# A minibinder for an ABC transporter domain-containing protein

The target was an ABC transporter domain-containing protein from Gammaproteobacteria, possibly a single domain of it.

Target sequence: MTATSYAPFSLTAEALVCQRHTQRLLQGVNLSVGNGDLVQVVGPNGVGKTTLLRVLAGLLPHDEGQLCWQGEPLSQQRLAFNQHLLFLGHLSGVKHELTALENLDWLMQLEGGCDEPRLVEALQRVGLAGYEDHLCQQLSAGQQRRVALARLLLTERPLWILDEPLTAIDQAGVQALEQLFQLHAARGGAVILTSHHALQSLTSLRQVEIMPPEDMLDV

The site combined hydrophobic residues, including L59, L79 and F87, with basic ones such as R20 and R78. The 69-residue starting binder met it mainly through helices 2 and 3.

Starting binder: SRERREELLERIEELRDQILRQGKGPVLYDIYEFYFRAVADELEFDDDEEIEEDLEDMIRVLEDLAAEQ

Predicted structure:
Amino acid sequence: MTATSYAPFSLTAEALVCQRHTQRLLQGVNLSVGNGDLVQVVGPNGVGKTTLLRVLAGLLPHDEGQLCWQGEPLSQQRLAFNQHLLFLGHLSGVKHELTALENLDWLMQLEGGCDEPRLVEALQRVGLAGYEDHLCQQLSAGQQRRVALARLLLTERPLWILDEPLTAIDQAGVQALEQLFQLHAARGGAVILTSHHALQSLTSLRQVEIMPPEDMLDV
Amino acid sequence: SRERREELLERIEELRDQILRQGKGPVLYDIYEFYFRAVADELEFDDDEEIEEDLEDMIRVLEDLAAEQ
């Protein structure tokens, strides 16, 4: 048996409904995620995958159903939940007036800080060797995204919710990130993600399918 | 409406100030970064109902955070 490096945790969604005025979302989503789980949210473009990830991350309220962290409503535990969560949306979130190193340092301050040699090594591992002191406004969009992805190499948070983390990443980078996800799960972490890429390197990947509302299926 | 949008933004600032006074800054900065980015990306579309709905969602999340012991 592989020893876990994380205490037991669970995130459960039962019959989740989220509806926004301009976009109809899935009805009745069920999901259970705990230590060691790799989960891909799948479904047609525009079906509400990003909205589901934001709801699961506690960043958007749900309208019906139950969302629980450790068996209790997540809405009552946002502080504790956030300490276990790393959320990466599709935008890089970098501060353009700061360097790559300063951005990563700031992101790691949200988790209590990280020494500079580790920050530099993480940037090098995501392909930003030699760019550590460049302002992010001087970097390409793909390079800015790699600054945000470097946080995955440093974080101690067990639950990762990642919206299209492999977009605009070269094939070597995709393989490295898939290996990182697998290692994270093997250590008792969990990953919930969306991806257009085939995730063939991930063993034990579960898929959760979101279907469009019944009235949107006619075409 | 612009009046409704201003009310919602004012409420958000009140909640932010309350949460900061409670010593919950690190969580606020995680939530604040994603919410303001999402709202800012949508401001160009000039759809008042969408923007108001996003701001109301943010208020509900911030109210939960402010009420948490």

Every structure, and every judgment that binding rose, fell or held, came from computation rather than measurement. Mutations always refer to the binder, and each mutant was compared with the working design, the best one up to that point.

## Polar side chains on helices 2 and 3

The predicted effect of Y29R on affinity was detrimental. Binder Y29, on helix 2, had only grazed target L110. The arginine mutant could not be placed reliably on the target, so the cause was unclear.

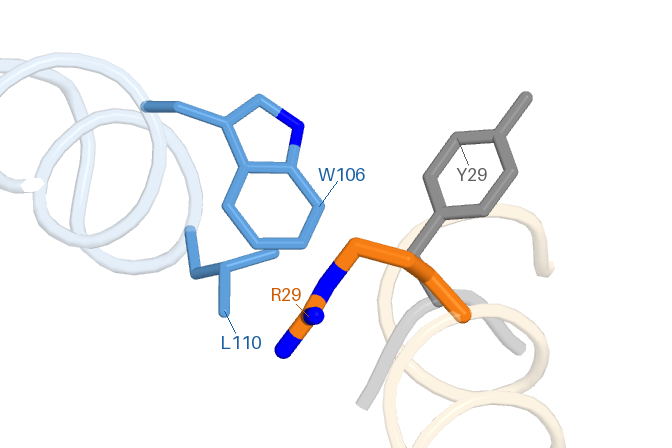
Y29R near target W106 and L110, with the old side chain gray, the new one orange and target residues blue. Here and below, any dashes link polar atoms that lie close in one sampled model; the text follows the consensus of the predictions, so the two can differ.

The E50D mutant was expected to bind as well as the working design. On helix 3, the glutamate had no lasting contact, whereas the aspartate lay against target H21 and hydrogen-bonded to it. This brought no evident gain, and the mutation was not kept.

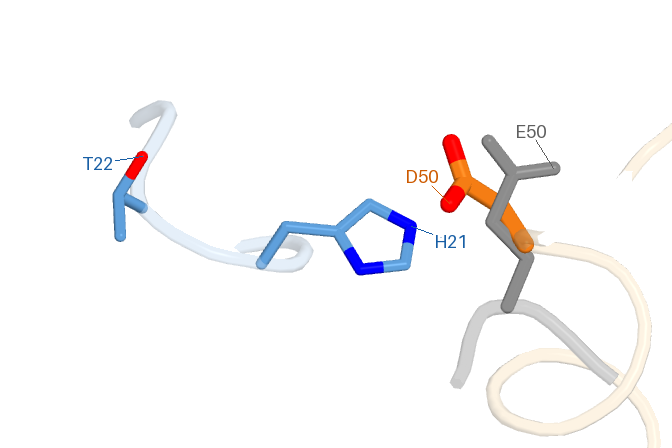
E50D with target H21 and T22.

With Y35F, the modelled complex was weaker. Both rings rested on target L59 from helix 2, but only tyrosine could hydrogen-bond to that residue's backbone. Losing this bond probably outweighed a new salt bridge between binder E33 and target K95.

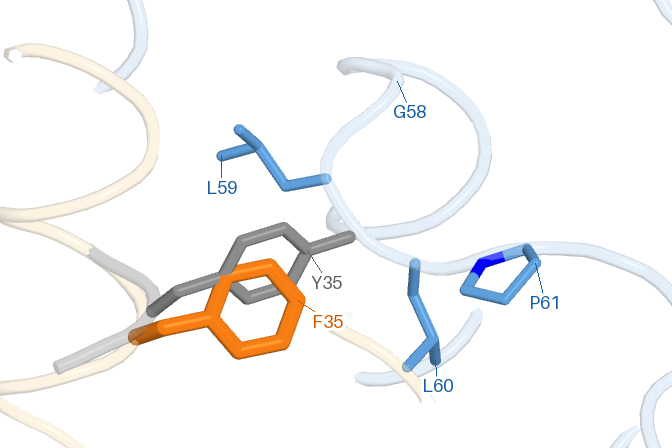
Y35F with target G58, L59, L60 and P61.

## The central face of helix 2

In a word, the prediction for A38E was "better". Alanine had hardly reached target R54. Glutamate formed a salt bridge with it, lay against target G89 and L91, and hydrogen-bonded to H90 and to the backbone of H90 and L91. A carboxylate seemed well suited to this spot, where it could pair with an arginine and accept hydrogen bonds from a loop. The mutant became the working design.

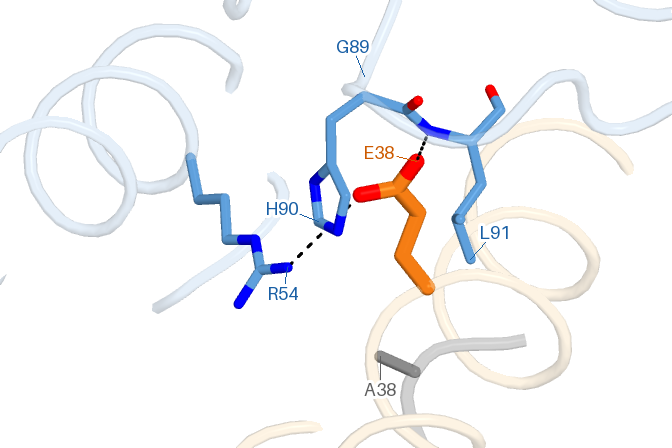
A38E with target R54, G89, H90 and L91.

On this new background, the computed effect of Y29R was detrimental. Tyrosine had brushed target W106, and arginine brushed L110 instead. Such faint contacts did not explain the loss.

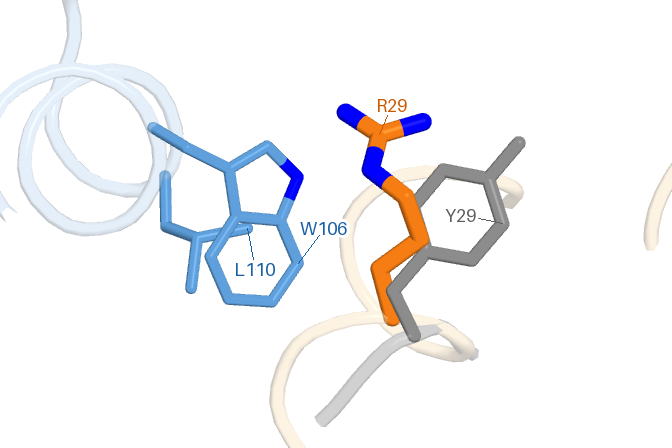
Y29R with target W106 and L110.

The E38Y mutant was predicted to bind far less tightly than the working design. Tyrosine still touched target R54 and hydrogen-bonded to it, but the salt bridge and the contacts with the target's G89–L91 loop disappeared. The position apparently needed the carboxylate's charge and reach into the loop, which a neutral ring could not supply.

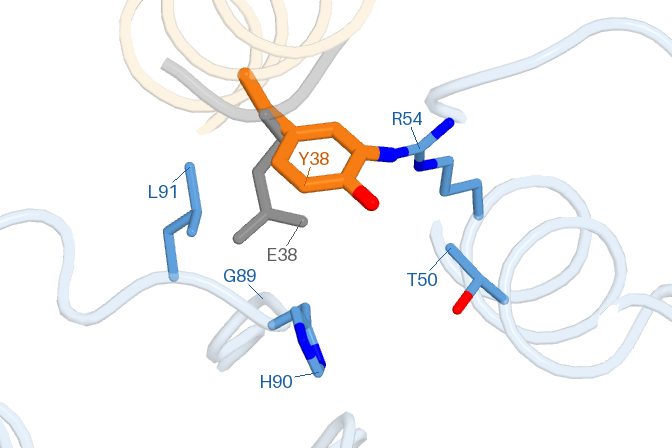
E38Y with target T50, R54, G89, H90 and L91.

When D30F was introduced, the modelled complex was tighter. Aspartate had made a hydrogen bond to target N82 and a salt bridge with R157. Phenylalanine gave these up and settled against target L59, L85 and F87. Covering this hydrophobic patch was probably worth more than polar contacts that compete with water. D30F joined the working design.

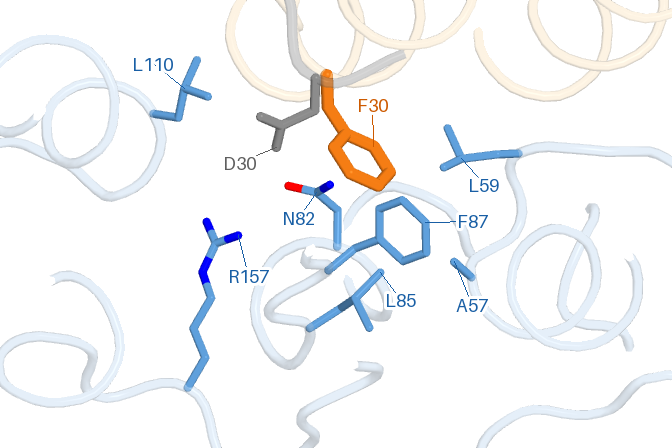
D30F with target A57, L59, N82, L85, F87, L110 and R157.

The computed verdict on F30E was "worse". Glutamate hydrogen-bonded to target N82, touched L110 and formed salt bridges with R151 and R157, but it left the hydrophobic patch. Both acids had now fared worse than phenylalanine, which supported nonpolar burial as the more valuable role here.

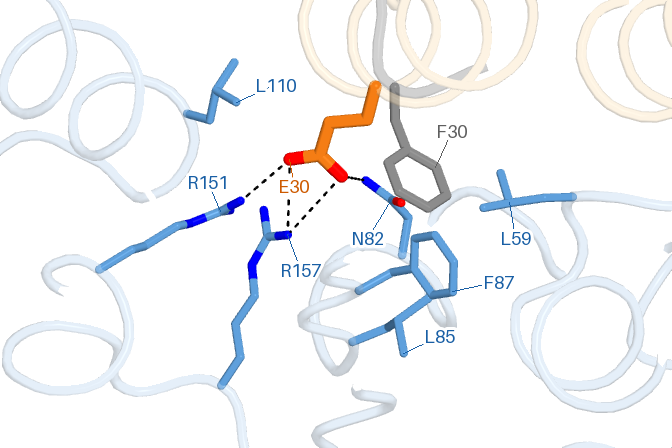
F30E with target L59, N82, L85, F87, L110, R151 and R157.

## Charged positions on helices 2 and 3

The expected effect of E33Q+D57E on affinity was detrimental. On helix 2, glutamine stayed against target W106 but lost the glutamate's salt bridge with K95. On helix 3, E57 kept the aspartate's salt bridge with target R20 and its contact with P61. Neither mutation was tested alone, so the loss could not be assigned to either.

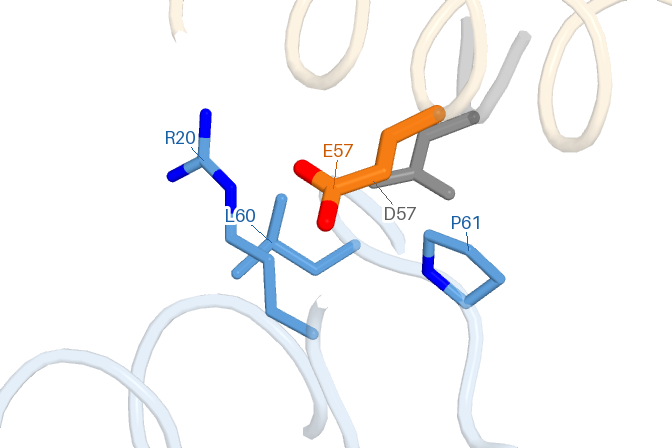
D57E with target R20, L60 and P61.

R60K was predicted to leave binding about level with the working design. Lysine, on helix 3, still leaned on target P61 but lacked the arginine's salt bridge with target D63 and hydrogen bond to the H62 backbone. Those polar contacts seemed to add little. The arginine stayed.

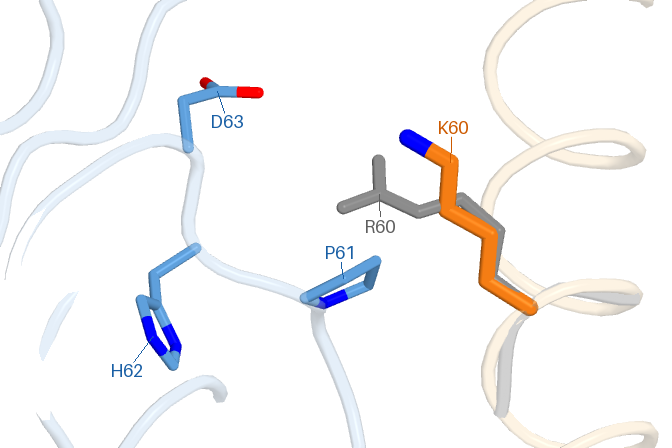
R60K with target P61, H62 and D63.

With R37Y, the modelled complex was about as tight as before. Arginine, on helix 2, had hydrogen-bonded to the backbone of target V94 while pressing against the like-charged K95. Tyrosine only skimmed K95, so relief from repulsion may have offset the lost bond. It was not adopted.

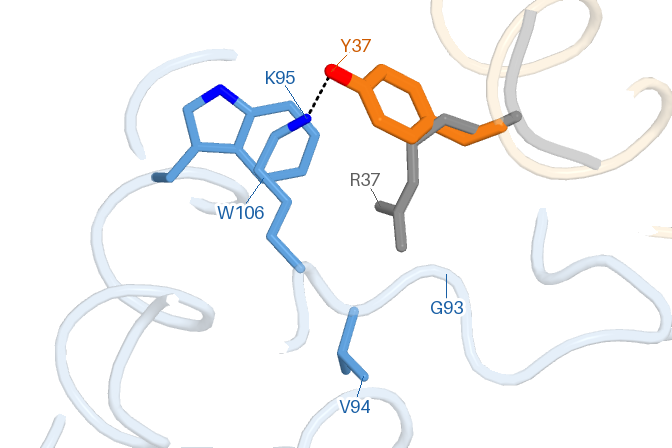
R37Y with target G93, V94, K95 and W106.

The prediction for E33D+D54T came out as "better". Binder E33 had paired with target K95 and touched W106, and binder D54, on helix 3, had paired with target R20. Neither replacement held a lasting contact. Meanwhile binder R37 moved away from target V94 and K95 toward G93. Reduced repulsion there may have helped, but the contacts did not clearly explain the gain, and neither mutation could be credited alone. Both entered the working design.

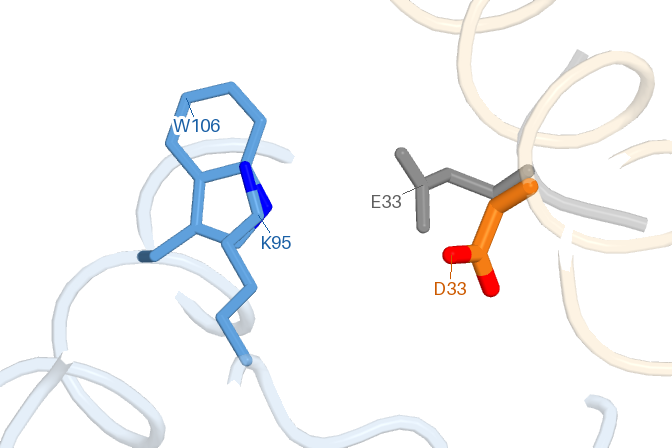
E33D with target K95 and W106.

## The rim of the interface and beyond

No effect on affinity was expected from P26A+Y29R. On helix 2, alanine just reached target L110, where proline had no regular partner. By now binder Y29 lay against target W106 and L110 and hydrogen-bonded to W106. Arginine kept both neighbors and bonded to the W106 backbone, which may have let it stand in for tyrosine. The pair was not kept.

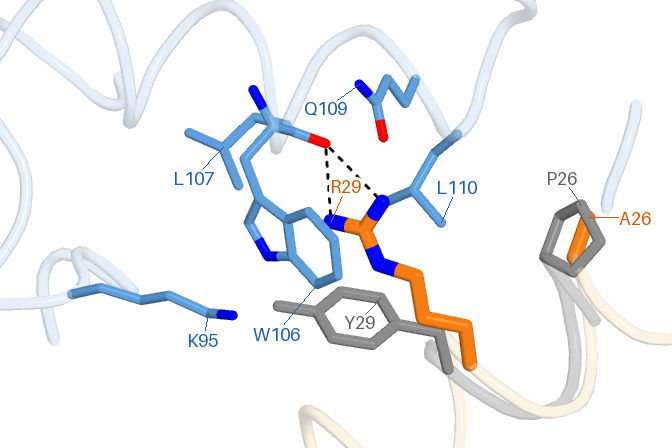
P26A+Y29R with target K95, W106, L107, Q109 and L110.

The R37V mutant was computed to bind as well as the working design. Arginine's contact with target G93 gave way to a glancing one between valine and target L91. As with tyrosine, the position appeared tolerant, and arginine was retained.

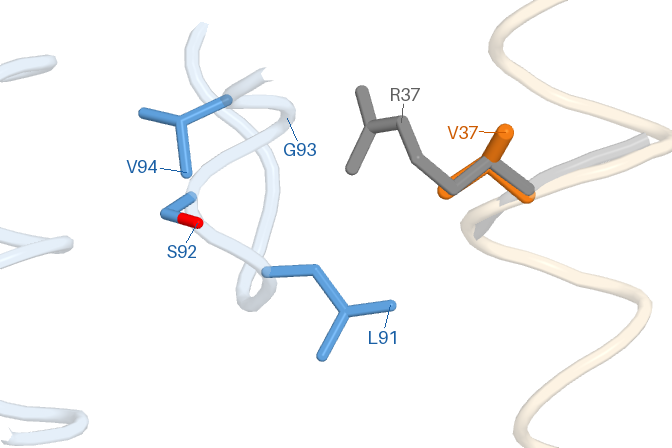
R37V with target L91, S92, G93 and V94.

When Y29R+F36W was introduced, predicted binding was essentially unchanged. Arginine kept the contact with target L110 but lost tyrosine's hydrogen bond and packing with W106. Neither ring at binder position 36, on helix 2, engaged the target consistently. The contacts did not show why the loss was tolerated, and the pair was set aside.

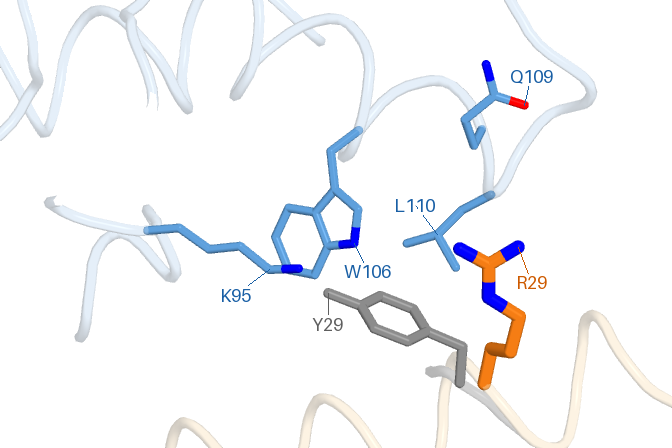
Y29R with target K95, W106, Q109 and L110.

In a word, Q18E was predicted to be "neutral". This helix 1 position made no persistent target contact as either glutamine or glutamate, so the added charge probably had nothing to act on. It was not carried forward.

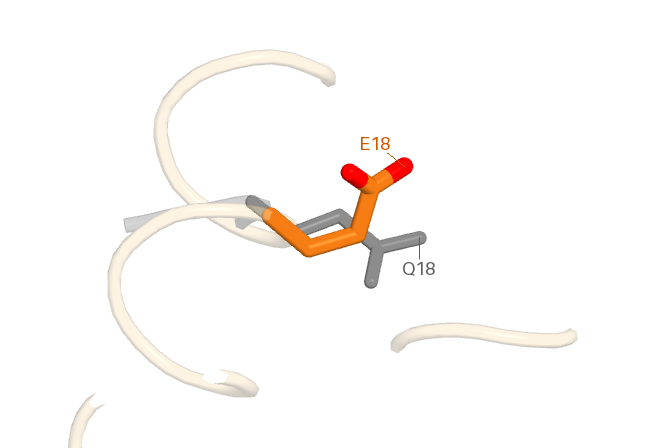
Q18E, with no target residue near enough to be drawn.

The computed effect of F36W alone was detrimental. Again neither side chain engaged the target. The larger ring might have disturbed the binder's own packing, but that was uncertain, since the same mutation had been tolerated alongside Y29R.

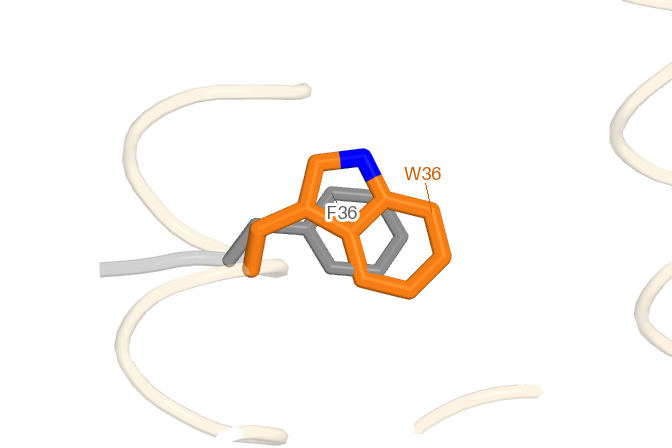
F36W, with no target residue close enough to appear.

## The whole interface

The best design overall carried D30F+E33D+A38E+D54T. It was predicted to bind far better than the starting binder, and its interface was modelled with confidence.

Final binder: SRERREELLERIEELRDQILRQGKGPVLYFIYDFYFREVADELEFDDDEEIEETLEDMIRVLEDLAAEQ

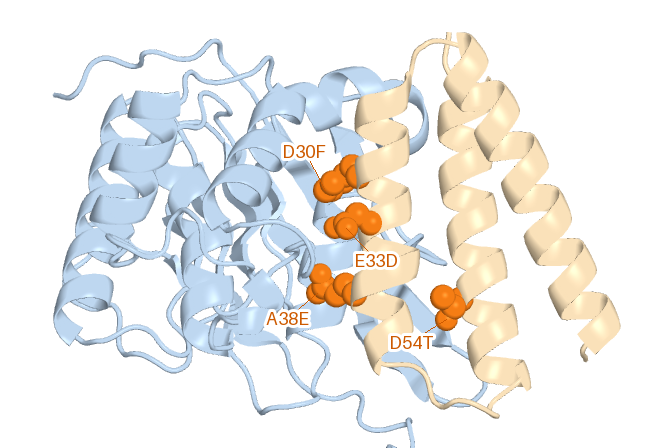
The final complex, with the target pale blue, the binder pale orange and side chains that differ from the start as orange spheres.

The predictions favored three features on binder helix 2: an aromatic ring at 30 against target L59, L85 and F87; a glutamate at 38 between target R54 and the G89–L91 loop; and a tyrosine at 35 bonded to the target L59 backbone. They also favored D33 and T54 as a pair, while binder positions 18, 37, 50 and 60 tolerated the substitutions tried.

Toward the binder's C-terminus, nonpolar V61 and L65 and acidic D64 and E68 gathered around target R78 and L79, although these positions were never varied.

The predictions argued against an acid at binder position 30, tyrosine or alanine at 38, phenylalanine at 35, the E33Q+D57E pair, and Y29R or F36W alone. Salt bridges were not rewarded uniformly: the one from binder E38 accompanied a predicted gain, whereas those from position 30 were outdone by hydrophobic packing.